# Antibody loop mutations against a Geoglobus UPF0033 protein

The binder, an antibody Fv, covered a helix and a neighboring strand on a UPF0033 domain-containing protein from Geoglobus. This surface mixed hydrophobic side chains with a few charged ones.

Target sequence: MRVIDLRGQKCMNHILKLEKEFRDAGEVFAAITDDESAIYDIPVWASSKGIEILEIRREGGLLKFLMRK

Starting Fv: VH: QVQLQESGPGLVKPSETLSLTCTVSGGSISNYDWSWIRQPPGKGLEWIGYIAYSGGTIYNPSLKSRVTISVDTSKKQFSLKLSSVTAADTAVYYCARGDRSRRIFALDIWGQGTMVTVSS VL: QSALTQPASVSGSPGQSITISCTGTSSNVGGVYGVSWYQQHPGKAPKFMIYDVSRRASGVSNRFSGSKSGNTASLTISGLQAEDEADYYCSSADNSIRLAFGGGTKLTVL

Predicted complex (target, then binder):
């Protein structure tokens, strides 16, 4: 399973990186980020792409998103 | 202090479009999410949808095909249109503010509500 | 998403404590967006009481407290007073950031 690492990215940049890299990921993929605003931004992005968010976890200052195309 | 007030026709004919406006006074419309909620007489609360401060909308899937929420920032208003109404759409309609600073979609300020009846 | 599950009614006597439950799924109540609680007196708009599981809104008495275990949130009202008689709704967002309300609980103070 591909894990897209968004740590160190902020706001638009984490969405831009996600947009660039999700196309080469498999049907199920993950993203991790240290930007709390992603709790709002990634679900809005996923909805616009028809991507389902299967799980969101908070672990050690990180947000982890499990997604399915 | 921020206040929300719903306005619009109290009676709508079946198959027509229900149209409501929420006016925001005493504060900014920017940087908040704005929700519509309804409550049929004697029943519970049902979330209709919201418009995020970024302009994106999220709707209740059961209503999505019939709902449009929009914002007019210059007038400090946001609106609800619900098409093809039936008697099942009779309810008190509330507008409410969502404050993202609390890291959740909590609805911290509510309008007083307006009754909309769908009747021939 | 489906409405969150609340008991239809609860009751208590003045001075007692009562608890209202709110059960959802791992994607909403059990998830990362927290739980909010609203009080609604007859003929009135809902009043914002609790957010983020356990935080009280401004001006809300410390007699109101919230908690969560797994996929079930709880609102506890201690020292019941007559004015606490109202309908109580929980709400939570799911992973698609869609809100859901519980079905509501009517609290009667006897």
């Amino acid at each position: 399973m591909r894990v897209i690492d968004l740590r160190g990215q902020k706001c638009m940049n984490h969405i831009l990186k996600l947009e660039k890299e999700f196309r080469d990921a498999g049907e199920v993929f993950a993203a991790i980020t240290d930007d709390e605003s992603a709790i709002y931004d990634i679900p809005v992005w996923a909805s616009s792409k028809g991507i389902e968010i299967l799980e969101i976890r908070r672990e050690g200052g990180l947000l982890k998103f499990l997604m399915r195309k | 202090q921020v206040q929300l007030q719903e306005s619009g026709p109290g009676l709508v004919k079946p198959s027509e479009t229900l149209s409501l406006t929420c006016t925001v006074s005493g504060g900014s419309i920017s940087n908040y999410d704005w929700s519509w909620i309804r409550q049929p007489p004697g029943k519970g609360l049902e979330w209709i949808g919201y418009i995020a401060y970024s302009g994106g909308t999220i709707y209740n899937p059961s209503l999505k095909s019939r709902v449009t929420i929009s914002v007019d920032t210059s007038k400090k208003q946001f609106s609800l249109k619900l098409s093809s109404v039936t008697a099942a759409d009779t309810a008190v309609y509330y507008c409410a503010r969502g404050d993202r600073s609390r890291r959740i979609f909590a609805l911290d300020i509510w309008g007083q509500g307006t009754m909309v009846t769908v009747s021939s | 998403q489906s409405a969150l599950t609340q008991p239809a009614s609860v009751s208590g006597s003045p001075g007692q404590s009562i608890t209202i439950s709110c059960t959802g799924t791992s994607s909403n109540v059990g998830g990362v967006y927290g739980v909010s609680w609203y009080q609604q007196h007859p003929g009135k708009a809902p009043k914002f009481m609790i957010y983020d599981v356990s935080r009280r809104a401004s001006g809300v008495s410390n007699r109101f407290s919230g908690s969560k275990s797994g996929n079930t949130a709880s609102l506890t009202i201690s020292g019941l007073q007559a004015e606490d008689e109202a309908d109580y709704y929980c709400s939570s967002a799911d992973n698609s950031i869609r809100l859901a309300f519980g079905g509501g609980t009517k609290l009667t103070v006897l």

Each chain is numbered sequentially rather than by an antibody scheme. All structures and binding outcomes here were computed, and none was checked by experiment.

At the start, the light chain lay against target I39, P43 and V44 on the helix and I53, I56 and R58 on the strand. The heavy chain reached target Y40 and E36 through CDR-H3. Each mutant was made from the baseline, the best design up to that point, and compared with it.

## Heavy I104->G / light N95->Y

This mutant was predicted to bind better and became the baseline. In CDR-L3, light N95 had packed against target I53 and I56, whereas tyrosine covered the whole stretch from I53 to I56, as a broad ring can along a strand. In CDR-H3, heavy I104 had only grazed target Y40, and glycine made a backbone hydrogen bond to it. Either mutation could have supplied the gain.

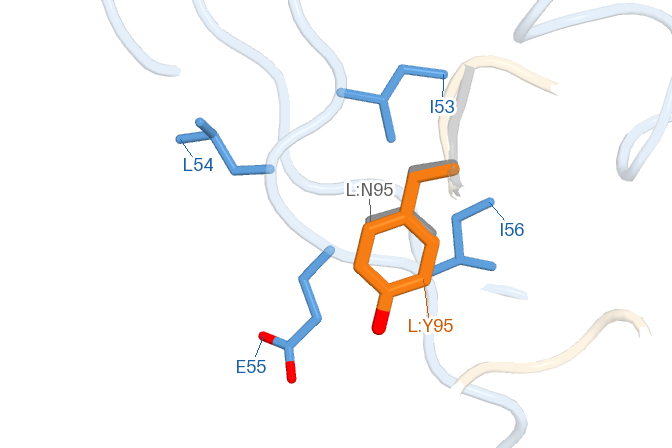
Light N95->Y beside target I53, L54, E55 and I56, with the old side chain gray, the new one orange and the target's residues blue. Here and below, any dashes link polar atoms that lie close in one sampled model; only those that persist from model to model count as bonds in the text.

## Heavy I58->G / light I97->V

The calculation disfavored this pair. Heavy I58 in CDR-H2 lost its faint touch on target S47, while the shorter valine at light 97 in CDR-L3 still packed against target P43 and V44. So small a change in contacts did not readily explain the loss.

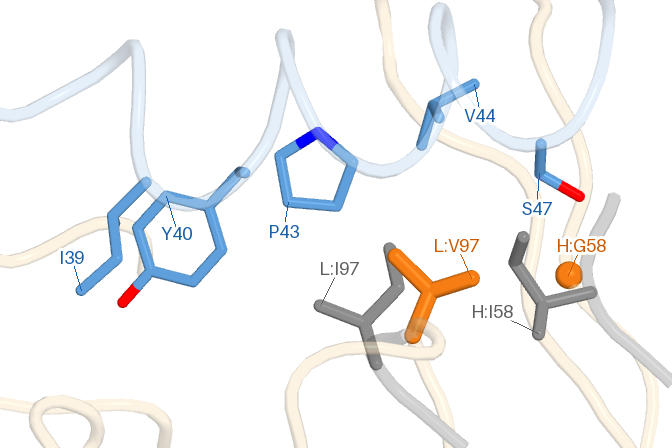
Light I97->V and heavy I58->G, with target I39, Y40, P43, V44 and S47.

## Heavy R100->L / light Y33->F

Predicted binding was about the same, so the baseline stayed. Leucine at heavy 100 in CDR-H3 still packed on target Y40 but gave up the arginine's backbone hydrogen bond to it and a salt bridge with target D41. Heavy G104 also lost its bond to Y40.

In CDR-L1, phenylalanine lacked the hydrogen bond from light Y33 to the target I39 backbone, but it kept the packing on I39 and I56 and added Y40 and P43. Heavy Y53 picked up target D41 and V44, and light I97 reached S47. These gains may have offset the lost polar contacts.

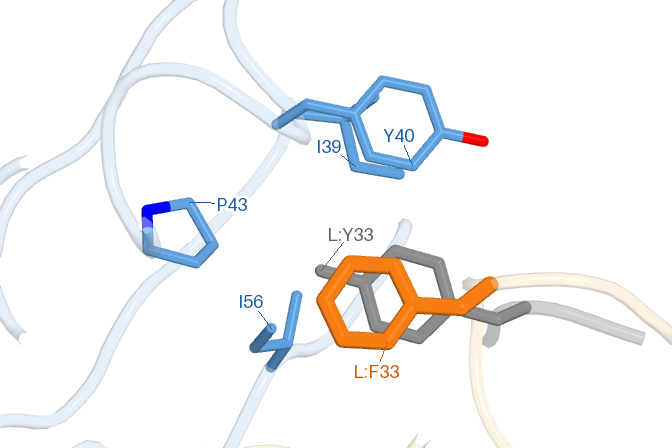
Light Y33->F among target I39, Y40, P43 and I56.

## Heavy I58->Y / light Y33->L

This combination was predicted to bind far worse, and the complex could not be modelled reliably. Leucine removed both the ring and the hydroxyl that light Y33 had used against target I39 and I56, while tyrosine added bulk near target S47. Their effects could not be separated.

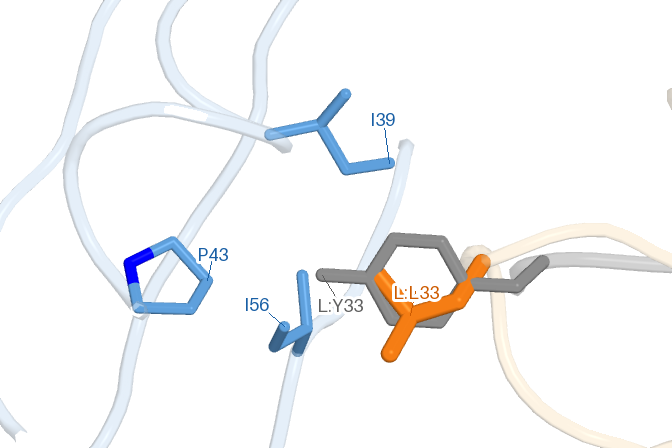
Light Y33->L with target I39, P43 and I56.

## Heavy R103->K / light Y33->L

With this different partner mutation, light L33 was again disfavored. It packed only on target I39, losing I56 and the backbone hydrogen bond, which suggested that leucine filled the space less well than a ring. Lysine at heavy 103 in CDR-H3 kept the positive charge but not the salt bridge to target E36. The bridge from heavy R100 to D41 and the bond from heavy G104 to Y40 also disappeared.

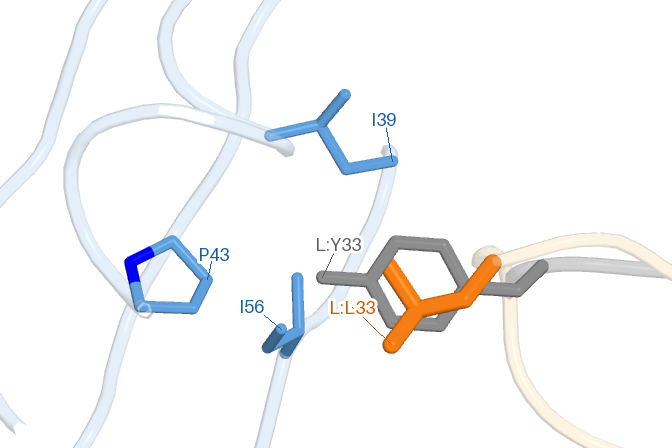
Light Y33->L next to target I39, P43 and I56.

## Heavy R100->E / light Y95->D

Predicted binding became far worse, with no dependable pose. Glutamate reversed the charge that had paired with target D41, and aspartate replaced the ring lying along target I53 to I56, close to acidic E55. Charge repulsion and lost packing were both plausible causes.

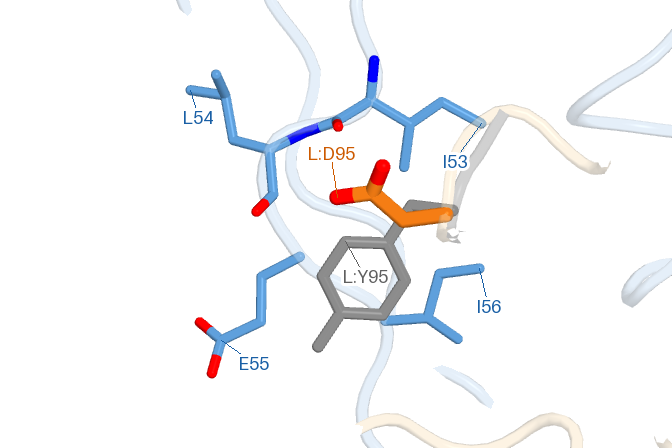
Light Y95->D, laid onto the earlier design's pose, with target I53, L54, E55 and I56.

## Heavy T57->S / light V32->R

The calculation strongly disfavored this mutant and left its placement uncertain. Heavy T57 in CDR-H2 had made no stable contact, whereas light V32 in CDR-L1 had packed against target I39 and I56. A long, charged arginine at that hydrophobic spot, near target R58, was the likelier problem.

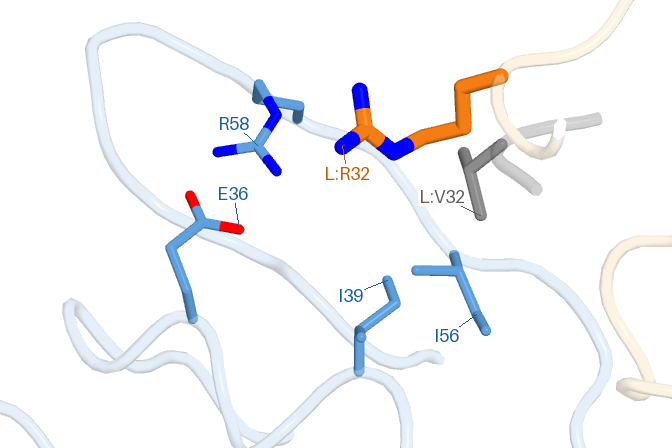
Light V32->R with target E36, I39, I56 and R58.

## Heavy S54->L / heavy R103->T

These mutations left predicted binding essentially unchanged and were not kept. Leucine at heavy 54 in CDR-H2 lost the serine's slight contact with target V44, and heavy G104 lost its bond to Y40. Threonine at heavy 103 gave up the salt bridge with target E36 but also removed a positive charge near target R58, so attraction and repulsion may have roughly cancelled.

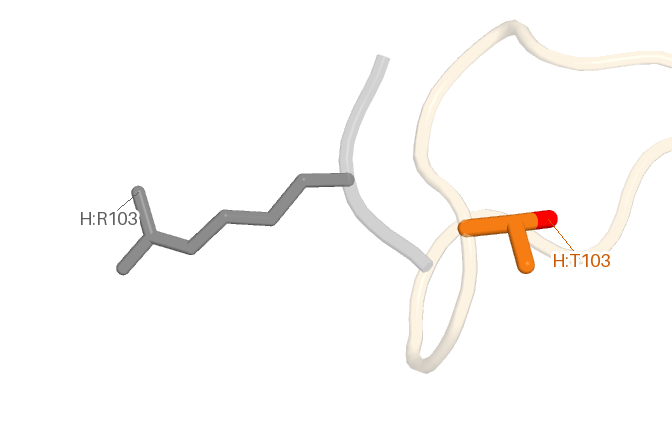
Heavy R103->T, with the old binder laid onto the new pose and no target residue close enough to be drawn.

## Light Y33->P / light Y95->F

This mutant was predicted to bind much worse and had no trustworthy pose. Proline could neither reproduce the contacts of light Y33 with target I39 and I56 nor leave the loop backbone as free. Phenylalanine at light 95 removed only a hydroxyl, making proline the stronger suspect, though neither was tested alone.

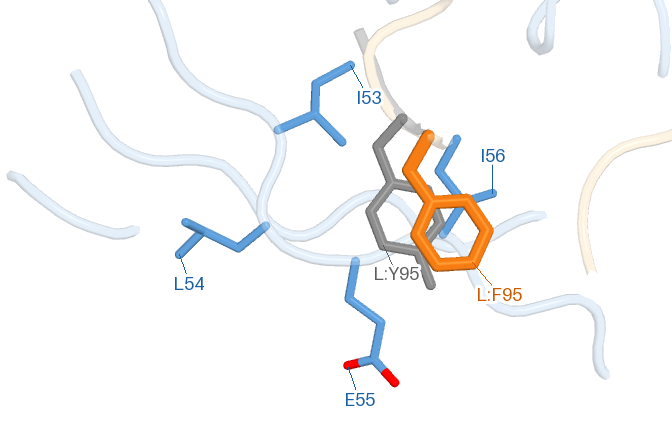
Light Y95->F alongside target I53, L54, E55 and I56.

## Light V32->F / light Y33->I

The pair was disfavored, and its pose was uncertain. Both original CDR-L1 residues had packed on target I39 and I56. Moving the aromatic bulk one position earlier kept the loop hydrophobic but probably spoiled its fit, and isoleucine could not replace the tyrosine's hydrogen bond.

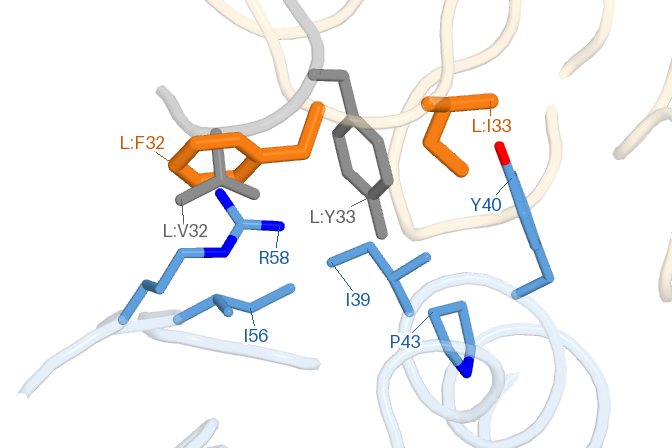
Light V32->F and light Y33->I, with target I39, Y40, P43, I56 and R58.

## Heavy G98->N / heavy R103->S

This CDR-H3 mutant was predicted to bind far better and became the baseline. Neither new residue held a contact with the target. Serine gave up the salt bridge to target E36 and removed the charge near R58. Meanwhile light Y33 and I97 both gained packing on target Y40, and I97 left V44.

Threonine had removed the same charge without a net gain, so relief of repulsion was not a sufficient explanation. Asparagine or serine may have reshaped the loop, but the contacts did not establish this.

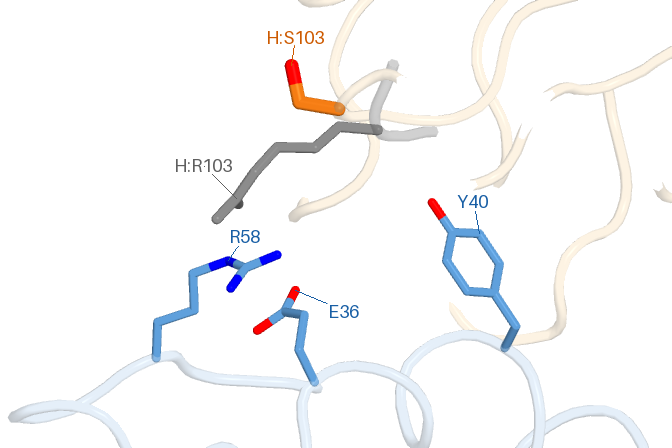
Heavy R103->S with target E36, Y40 and R58.

## Heavy Y50->N / light I97->T

The calculation ranked this mutant's binding worse. Heavy 50 in CDR-H2 lost a marginal contact with target V44. Threonine at light 97 kept target P43 but lost Y40, as did light Y33. Thinner hydrophobic cover over the helix may have been responsible.

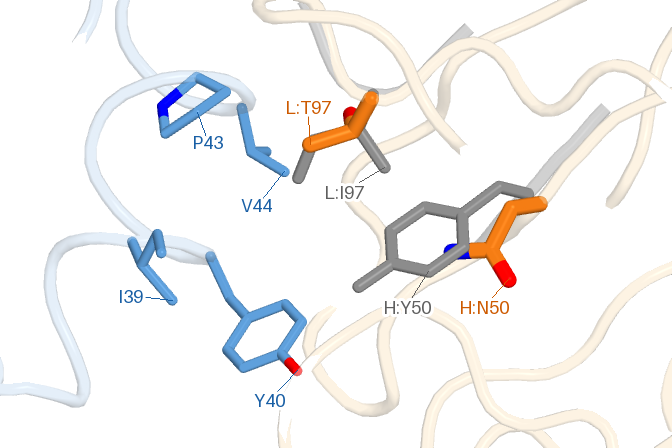
Light I97->T and heavy Y50->N, with target I39, Y40, P43 and V44.

## Light S96->N / light I97->V

The calculation favored this CDR-L3 pair, and it became the baseline. Light S96 had only brushed target P43 and I53, whereas asparagine packed on I53 and hydrogen-bonded to its backbone. An amide suits an exposed strand edge, where backbone groups lack partners.

Valine kept target P43 but lost Y40, and heavy G104 lost its bond to Y40. Asparagine therefore seemed the likelier source of the gain, although it was not isolated.

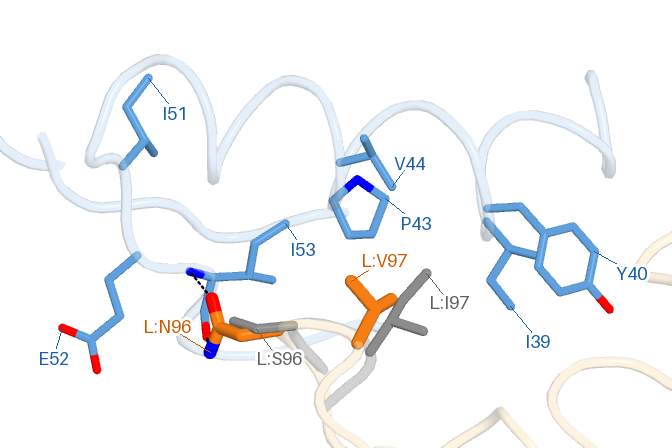
Light I97->V and light S96->N, with target Y40, P43, I53 and their neighbors.

## Heavy I58->D / light Y95->M

Binding was predicted to be far worse, and no reliable pose emerged. Flexible methionine replaced the flat ring along target I53 to I56, and aspartate put a charge where heavy I58 had skimmed target V44 and S47. Either could have disrupted the interface.

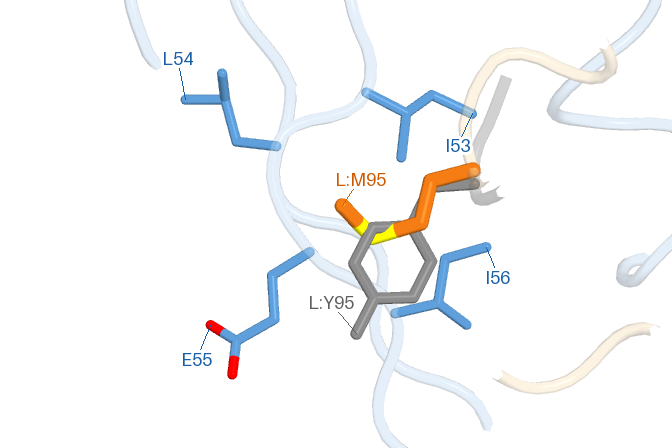
Light Y95->M with target I53, L54, E55 and I56.

## Light V32->I / light Y95->N

This mutant was disfavored. Isoleucine at light 32 kept the valine's contacts with target I39 and I56. Restoring asparagine at light 95 kept I53 and I56 but lost L54 and E55, supporting the inference that the tyrosine's wider coverage mattered.

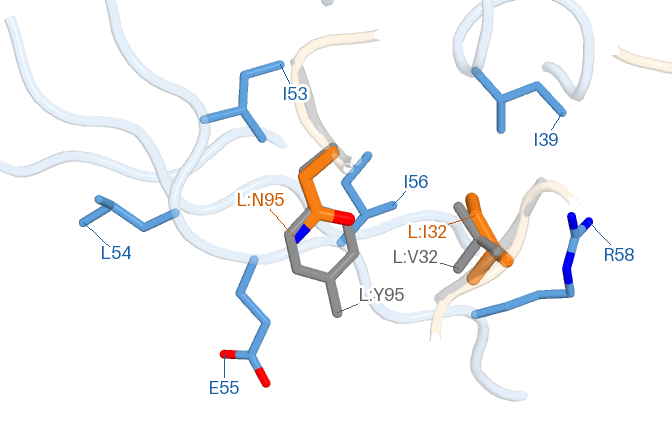
Light Y95->N and light V32->I, with target I39, I53 to I56 and R58.

## Heavy G104->S / light N96->V

Here the calculation predicted much worse binding. Valine at light 96 lost the hydrogen bond to the target I53 backbone and scarcely reached that residue. Heavy S104 gained a backbone hydrogen bond to target Y40, and light V32 gained packing on R58, but these did not compensate. The loss of the amide was the most evident explanation.

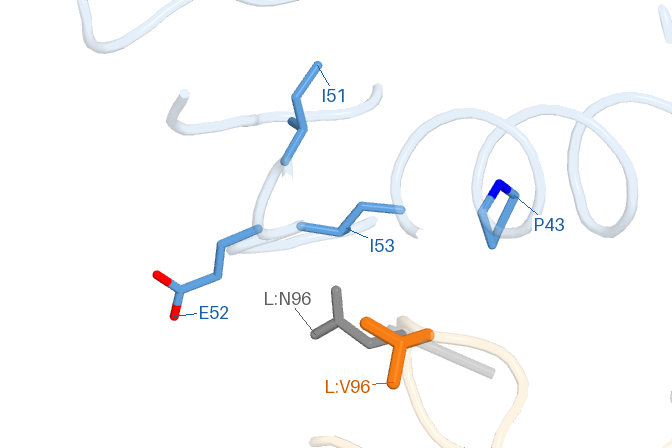
Light N96->V near target P43, I51, E52 and I53.

## Heavy G104->L / heavy F105->L

The calculation was indifferent to this CDR-H3 pair, and the baseline stood. Leucine at heavy 104 packed on target I39 and Y40, where glycine had made little contact, while heavy 105 lost its packing on Y40. One hydrophobic contact appeared to substitute for another.

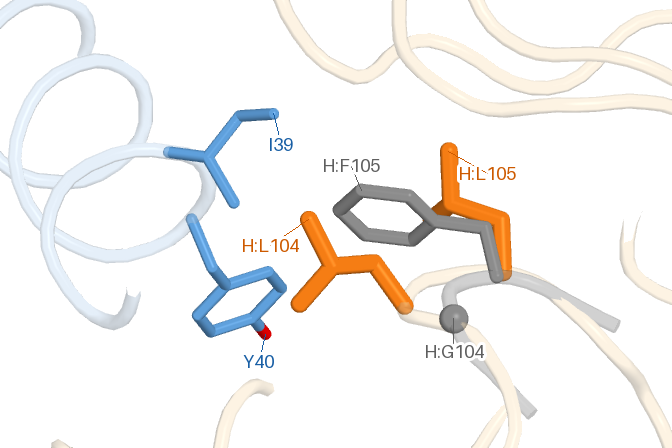
Heavy G104->L and heavy F105->L, with target I39 and Y40.

## The resulting design

The best design carried heavy G98->N / R103->S / I104->G and light N95->Y / S96->N / I97->V. It was predicted to bind far better than the starting Fv, with a confidently modelled interface.

Final Fv: VH: QVQLQESGPGLVKPSETLSLTCTVSGGSISNYDWSWIRQPPGKGLEWIGYIAYSGGTIYNPSLKSRVTISVDTSKKQFSLKLSSVTAADTAVYYCARNDRSRSGFALDIWGQGTMVTVSS VL: QSALTQPASVSGSPGQSITISCTGTSSNVGGVYGVSWYQQHPGKAPKFMIYDVSRRASGVSNRFSGSKSGNTASLTISGLQAEDEADYYCSSADYNVRLAFGGGTKLTVL

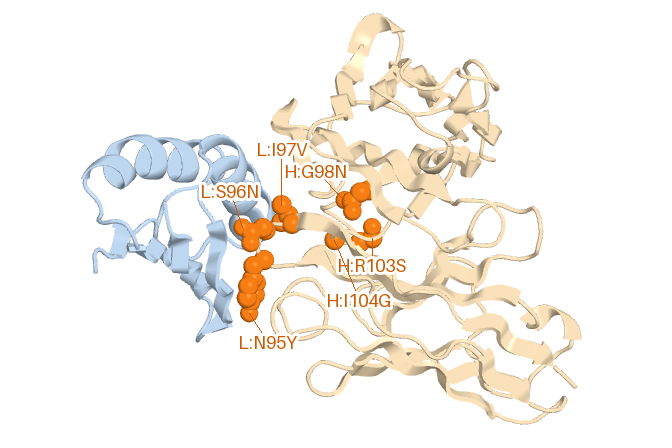
The whole final complex, with the target pale blue, the binder pale orange and side chains that differ from the start as orange spheres.

## What this target wants from a binder

Along the target strand, the predictions favored tyrosine at light 95 to cover I53 to I56 and asparagine at light 96 to bond with the I53 backbone. Against target I39 and I56, they favored compact valine at light 32 and an aromatic ring at light 33. Light V97 supplied a small hydrophobic contact with target P43.

Heavy R100 and F105 packed on target Y40, with R100 also pairing with D41, although each was replaced in a mutant that broke even. Heavy N98 and S103 were favored together, and the salt bridge to target E36 was dispensable.

The predictions argued against non-aromatic residues at light 33, bulky or charged ones at light 32, and added acids near target D41 or E55. Every mutant that replaced light Y95, light N96 or heavy I58 was also disfavored. Because all mutations came in pairs, these preferences for single positions remain inferences.